A nanobody against an Alteromonadales alpha/beta fold hydrolase

Target hydrolase: MSALGFKTPKLILLPGLDGTGKLFEPLVQHLPAHIDYEIYPLNQFSDAKQVDVANEIAERLGNQEVILFAESYSGRIAYALAQNSNLKIKHIIFAASFLQRPSPLSRYAYLTPLTLIKKNIIPVKLLNWALFGNQDHDSILTTLFMSTLKGVSNTTLRQRLKNIAQLNGPKQVISVPCTYIQATNDKLVPQHAIYLFQSLCKQLNIEKIEGGHFIAQSSPRKVAEIINKQIA

Starting nanobody: QVKLQESGGGLVQPGESLTLSCAVSVRLSDSSVNGWYRQAPGKQREMVASIDGDGNTYYLDSVKGRFTVSRDNTKNTVKLQMNSLKPEDTAIYYCNAGFKTITRNSAYWGQGTQVTVSS

Predicted complex (target, then binder):
Amino acid sequence: MSALGFKTPKLILLPGLDGTGKLFEPLVQHLPAHIDYEIYPLNQFSDAKQVDVANEIAERLGNQEVILFAESYSGRIAYALAQNSNLKIKHIIFAASFLQRPSPLSRYAYLTPLTLIKKNIIPVKLLNWALFGNQDHDSILTTLFMSTLKGVSNTTLRQRLKNIAQLNGPKQVISVPCTYIQATNDKLVPQHAIYLFQSLCKQLNIEKIEGGHFIAQSSPRKVAEIINKQIA
Amino acid sequence: QVKLQESGGGLVQPGESLTLSCAVSVRLSDSSVNGWYRQAPGKQREMVASIDGDGNTYYLDSVKGRFTVSRDNTKNTVKLQMNSLKPEDTAIYYCNAGFKTITRNSAYWGQGTQVTVSS
């Protein structure tokens, strides 16, 4: 940091279910060079519940002024960080995220036969539609998703799915200013997931982007613009 | 520790030119991206120009055609040539450098240099 000059908060990127941060690659390619950022892969922390991961992240953050970008699964991690009054969180951006089980079916998602999914038996076009809301043009992103998923152990993935299955809606307000990026064609997280953020966030800015659940991957320029607005 | 030091600011009349220079304390490489930003009193900081390691440039619409950013990797300097200056260009101008790795971008700022265009 320049001692007497211009200072901006550091952007911390918290990944979704895969936990690797590799899915941030399209987004960070569109971030302006002036944005000081760091991806926090979840494998650097314990495989515990989101609140425990948040406690470990809090130690790493220390007294830095930060902006959190929490994709999907990491929304509940960012929520827990927001409750820690010792942290200097200036803003939280939630992308296609949830604070409780996103649907009744997610209670059983940890039973999914992950080995079979990793064998590429799902047609690419169907998988692309489910993940990105597109037909033909996101096969590169579907390949990135599948390669990323295969790089994470089934034990880790199943534990994270179990953590989602056990999420009950929190009750404490979020005093940190927030932005919610809502993917309008999200097949994995329902549109009503935003209602809990609206009830808990004292200040909430809502940004709607047309696309599927992995909105930072399919619309990286628009997501980067939203991030830059909060850092500038 | 990366340090950036701007120079070349000052007071000029409308229509005159200035060249801002930014000395960077470490080697500039193909993965480095450099920018010039400005902030007028009461306004948010805005990117004025940027240049990457391949020489690709970006300019704010209001300065396009009047300002030119350039980079000399052998001298570790970034320059902003500002021609046809207008009173609305009055601001503190900051040099910026970004240094990227796989999981991180480290961004550094200079202390700024004042440019004043009299009305």

The site lies near the target's N-terminus. A loop from L31 to D36 leads into the strand carrying Y37, E38 and I39, with F6 and a helix bearing E25 and V28 nearby. The nanobody's CDR3 pairs backbone to backbone with that strand, while its framework residues Y37, R45, Y94 and W109 lie against target F6 or H34. Numbering is sequential along each chain rather than by an antibody scheme, and substitutions are always in the binder. All structures and outcomes here are computed, and none has been tested experimentally.

Step 1. V33F, R104K and N105G go into the starting design. In CDR1, V33 rests on target A33. In CDR3, R104 forms a salt bridge with target E38, while N105 pairs with the backbone of target Y37 and hydrogen bonds to that of A33 and I35. The variant scores below the start, with no reliable binding mode. Glycine may remove an anchor and loosen the strand pairing, though the other changes could contribute.

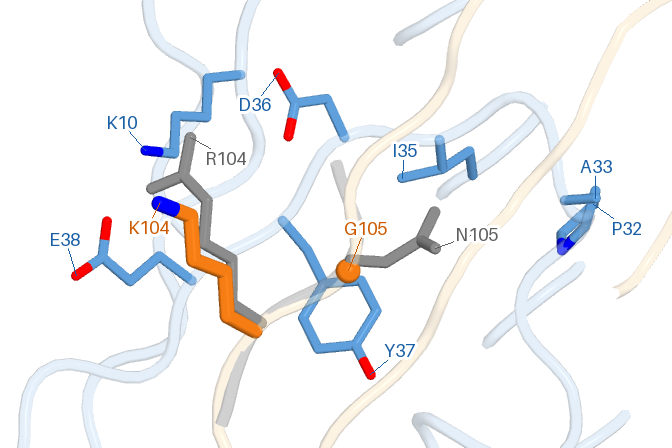
N105G and R104K near target I35, Y37 and E38, with old side chains gray, new ones orange and target residues blue. The close-ups each come from a single predicted structure, whose polar contacts are dashed; the description keeps to bonds found in a majority of the models.

Step 2. Again from the start come V33I, K100R and T103Y. V33 touches target A33, K100 hydrogen bonds to the backbone of target V28, and T103 pairs with target I39 through its main chain. This combination scores above the start and becomes the current lead. I33 keeps its contact, R100 also reaches the backbone of target L31, and Y103 retains the pairing while laying its ring on target I39 and P41. Both the nonpolar cover and the added hydrogen bonding could help.

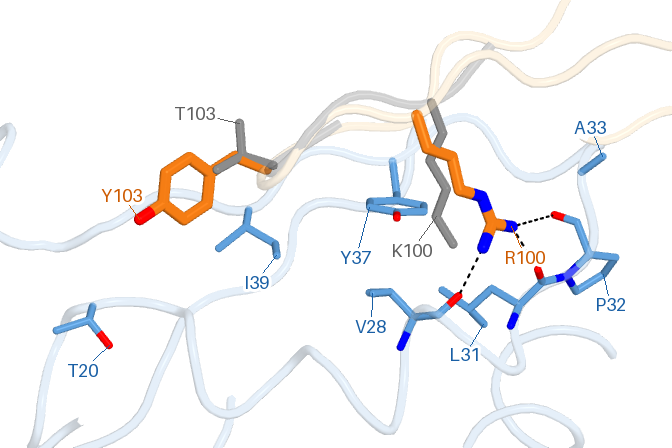
K100R and T103Y with target V28, L31 and I39.

Step 3. Y103N, N105A and S106G alter the stretch of CDR3 along the target strand, where Y103 covers I39 and P41, N105 bonds to the loop backbone and S106 grazes D36. The result falls far below the current lead, and no placement is dependable. Losing the ring and the amide while adding a flexible glycine probably leaves too little to hold this segment in register.

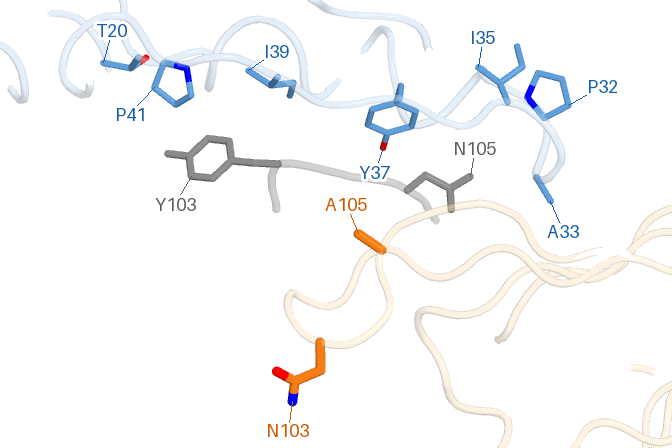
N105A and Y103N, laid onto the earlier design's pose, beside target I35, Y37, I39 and P41.

Step 4. R100W and Y103M replace the arginine bonded to the backbone of target V28 and L31 and the tyrosine lying on I39 and P41. The pair scores below the current lead and yields no trustworthy complex. Tryptophan lacks arginine's charge and flexible reach, and methionine offers no flat ring, so either could be responsible.

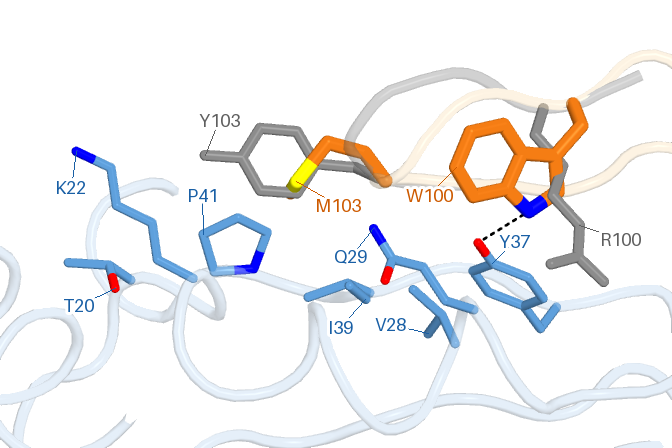
Y103M and R100W with target V28, I39 and P41.

Step 5. Next are N105R and A107V. N105 bonds to the backbone of target A33 and I35, and A107 sits against target H34 and D36. The design scores far above the current lead and takes its place. R105 preserves the pairing with target Y37 and now bonds to the backbone of L31, P32 and I35, while V107 keeps alanine's partners. Nearby, binder R100 trades the V28 backbone for a salt bridge with target E25, and binder Y37 gains a bond to the target H34 backbone as binder N96 loses its hold on that residue. Arginine's spread of donors seems well suited to the loop's carbonyls, though valine may share the credit.

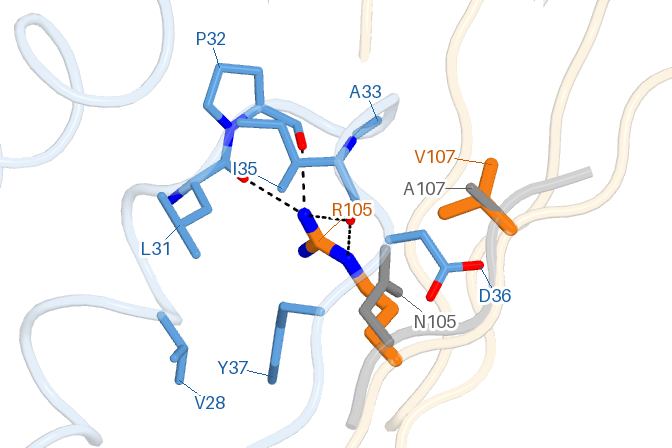
N105R and A107V against target L31, P32, I35, D36 and Y37.

Step 6. N96R changes a CDR3 residue that now only brushes target A33 and H34, and R105D replaces the arginine bonded to the loop. Together they score far below the current lead, without a credible docked arrangement. Aspartate cannot donate hydrogen bonds to carbonyls, and arginine may be too large for position 96.

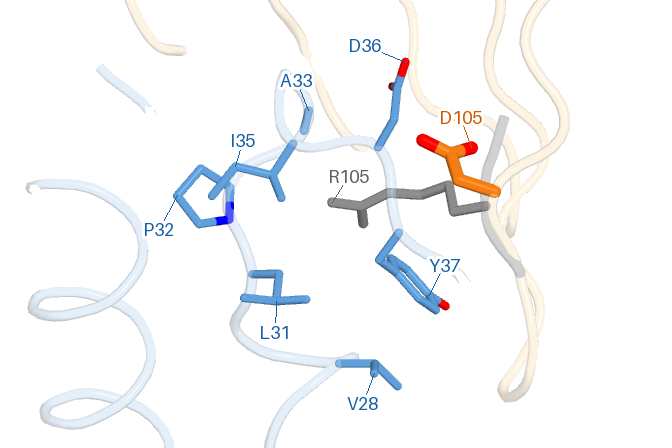
R105D beside target L31, P32, I35 and Y37.

Step 7. I33V restores the original valine against target A33, and N96A trims the asparagine at the edge of A33 and H34. This scores far below the current lead. V33 still meets target A33 and A96 skims it, while binder Y58 picks up target R221 and binder R105 leans on L31. The contacts do not explain so large a drop.

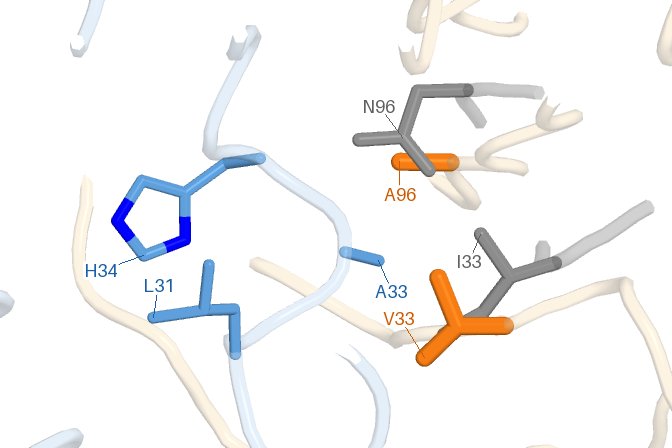
I33V and N96A near target L31, A33 and H34.

Step 8. S50Y, in CDR2, and N96F put aromatic rings in place of small polar residues that lightly touch target A33. The variant lands far below the current lead. Both rings settle on A33, as does binder R105, but binder Y37 loses its bond to the H34 backbone while gaining contact with target F6. The bulk may nudge the loop out of its seat against the framework.

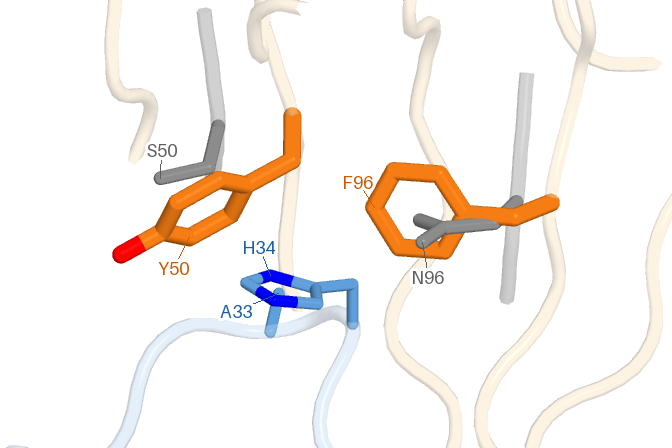
N96F and S50Y around target A33 and H34.

Step 9. I33L, G35P and Y103D come together. I33 rests on target A33, G35 hardly meets it, and Y103 covers I39 and P41. They score below the current lead. L33 and P35 make much the same contacts as their predecessors. D103 keeps the backbone pairing and touches P41, but its side chain no longer covers I39, and binder Y37 loses side-chain contact with target H34. Carboxylate is a poor match for a nonpolar patch, and proline may distort the nanobody's own strand.

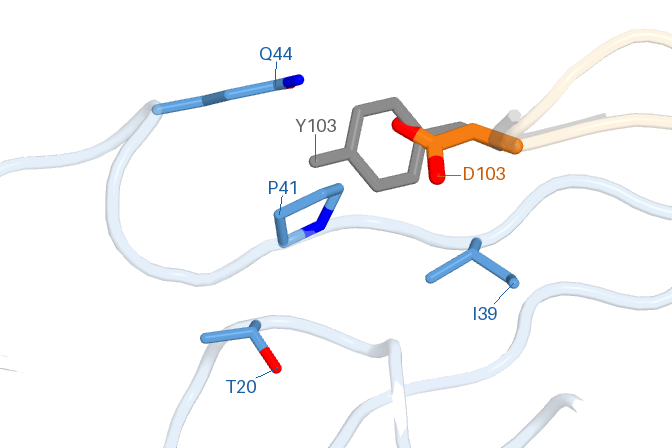
Y103D with target T20, I39, P41 and Q44.

Step 10. G35Q adds a side chain where the binder just approaches target A33, and R105E reverses the charge facing the backbone of L31, P32 and I35. The score is far below the current lead's, and the binder finds no convincing position. Like aspartate, glutamate presents acceptors to a site that appears to want donors, although crowding by Q35 is also possible.

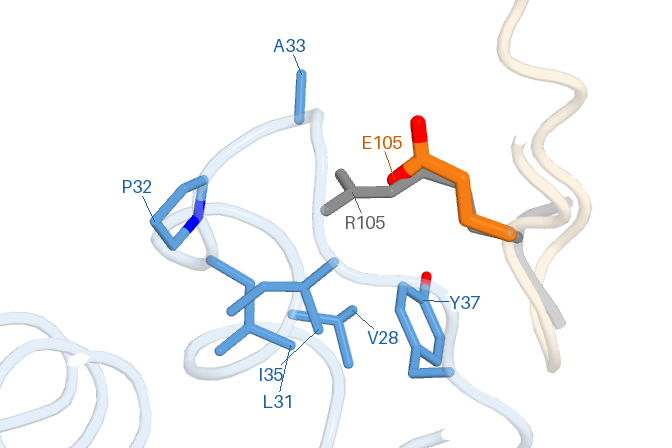
R105E near target L31, P32, I35 and Y37.

Step 11. The substitutions are I33T, N34L and S106D. I33 lies against target A33, with N34 at its fringe, and S106 makes glancing contact with target D36. This set scores below the current lead. T33 only grazes A33, L34 has no persistent partner, and D106 sits near the like charge of D36. Binder Y37 also loses the H34 backbone, and binder Y94 leaves target F6. Thinner packing and repulsion are both plausible costs.

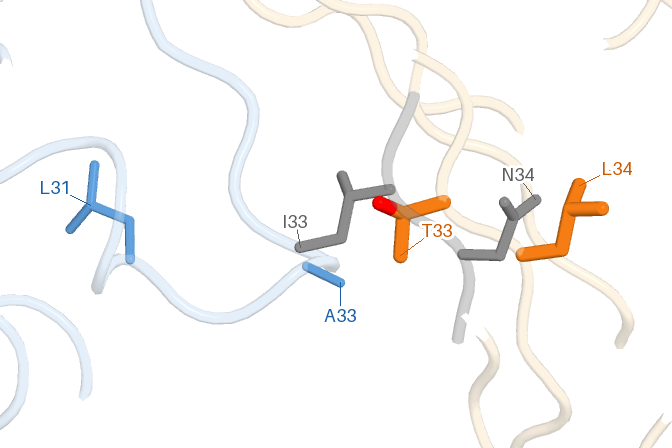
I33T and N34L with target L31 and A33.

Step 12. Y103F removes the hydroxyl from the ring on target I39 and P41, and R105K swaps the guanidinium at the target loop for an amine. Conservative as they are, they score below the current lead. F103 keeps tyrosine's contacts, whereas K105 holds the P32 and I35 backbone but misses L31. That suggests arginine's shape matters beyond its charge, though a role for the hydroxyl cannot be excluded.

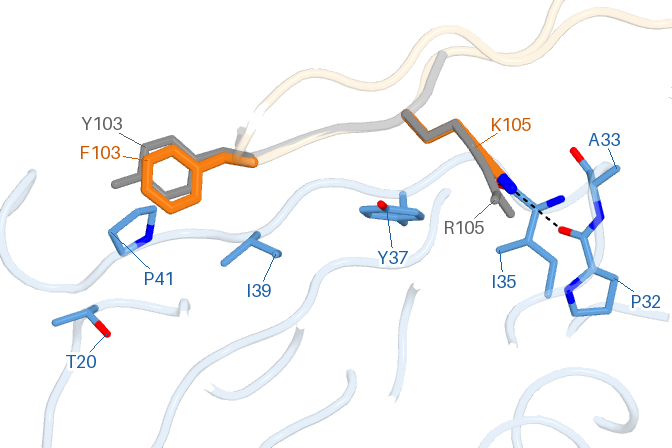
R105K and Y103F with target P32, I35, Y37, I39 and P41.

Step 13. R100D replaces the arginine that bridges to target E25 and hydrogen bonds to target Y37, and Y103L replaces the ring over I39 and P41. The variant comes in below the current lead. L103 retains both partners, but D100 only skims target Y37, and binder R105 lets go of the I35 backbone. The lost salt bridge is the likeliest cause, with an acid now on the E25 side of the site.

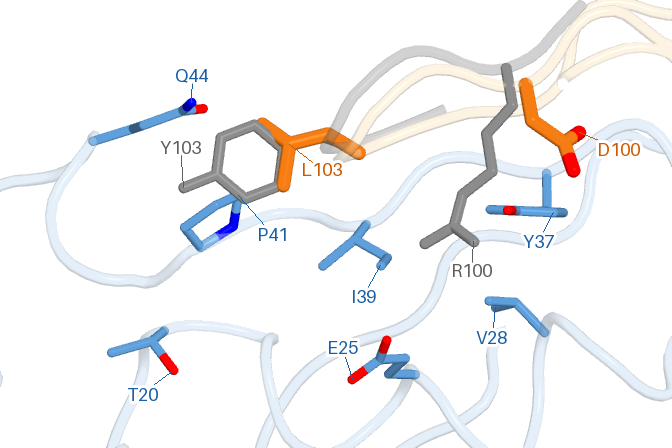
Y103L and R100D with target E25, Y37, I39 and P41.

Step 14. R104I, R105T and S106V make three consecutive residues beta-branched. They replace the salt bridge to target E38, the side chain bonded to the loop and a light touch on D36. The design scores far below the current lead and has no well-defined complex. Such residues generally favor strands, but that apparently cannot make up for both arginines.

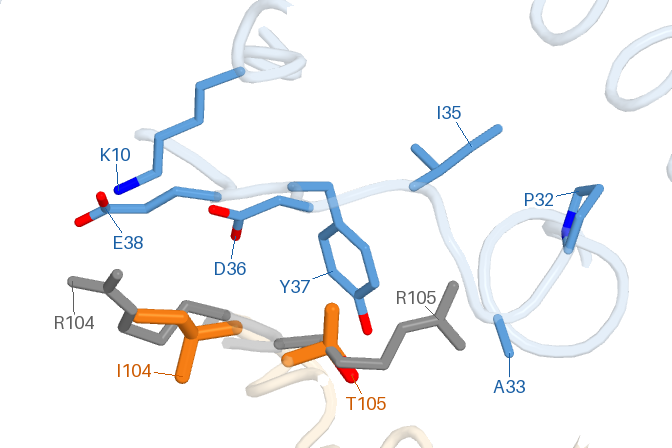
R105T and R104I beside target K10, I35, Y37 and E38.

Step 15. G35I enlarges the glycine near target A33, and R104D replaces the arginine that pairs with target E38 despite the nearby positive charge of K10. This too scores far below the current lead, with the docking left uncertain. Aspartate might suit K10, but it would repel E38. Isoleucine may also not fit where glycine was.

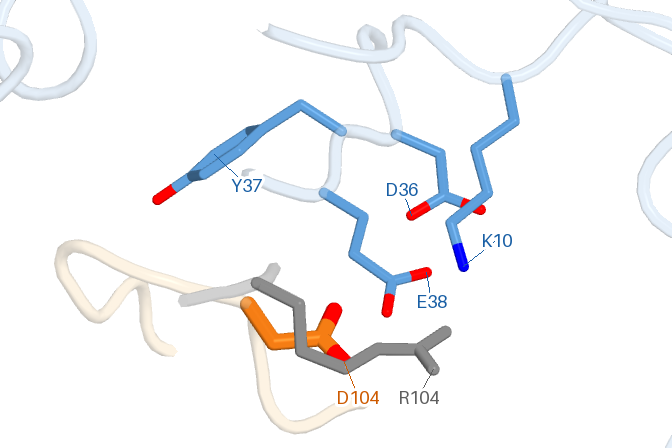
R104D with target K10, D36, Y37 and E38.

Step 16. N96G removes the side chain bordering target A33 and H34, and Y103I replaces the tyrosine on I39 and P41. The pair scores far below the current lead. G96 has no lasting target contact, and I103 keeps the backbone pairing but loses the side-chain packing. That loss may matter, but every variant changing N96 has dropped steeply, hinting that the asparagine helps organize the base of CDR3.

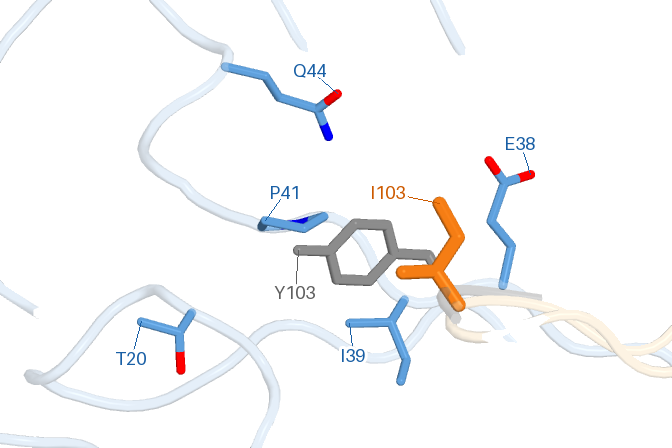
Y103I near target E38, I39 and P41.

Step 17. S32T changes a CDR1 residue with no consistent target contact, and S106N changes the serine that brushes target D36. The variant scores above the current lead and replaces it. T32 remains clear of the target and N106 still only skims D36, so the contacts offer no explanation for the gain.

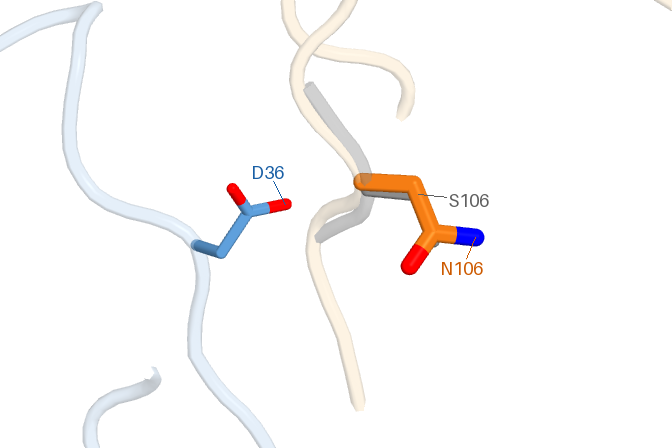
S106N next to target D36.

The best design overall is that of step 17, carrying S32T, V33I, K100R, T103Y, N105R, S106N and A107V. It scores far above the start, and its interface is predicted with confidence.

Final nanobody: QVKLQESGGGLVQPGESLTLSCAVSVRLSDSTINGWYRQAPGKQREMVASIDGDGNTYYLDSVKGRFTVSRDNTKNTVKLQMNSLKPEDTAIYYCNAGFRTIYRRNVYWGQGTQVTVSS

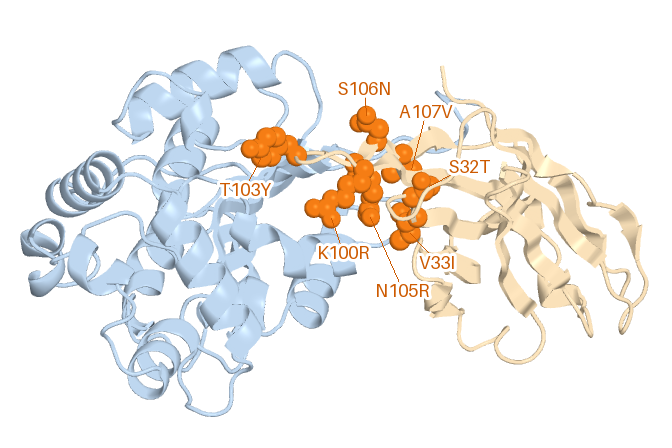
The final complex, with the target pale blue, the binder pale orange and the side chains that differ from the start as orange spheres.

The predictions favor a CDR3 that pairs with the target strand, binder 103 against I39 and binder 105 against Y37, with side chains securing it. They favor tyrosine at 103 over the nonpolar I39 and P41, arginine at 105 for the backbone of L31, P32 and I35, and arginines at 100 and 104 for the target's E25 and E38. Valine at 107 fits against target H34 and D36, and a neutral polar residue suits 106.

Around the target loop, the favored arrangement has binder I33 and N96 on A33, the latter also bonding to its backbone in the final model. The framework supplies Y37 to hydrogen bond with target H34, M47 to rest on P32, and R45, Y94 and W109 to cover F6.

The predictions disfavor acids at binder 100 and 103 through 106, short side chains at 105, replacement of N96 or G35, and aromatic bulk around target A33. Because every step changes several residues, these preferences are inferred from combinations, and they are firmest where a pattern recurs, as at 105.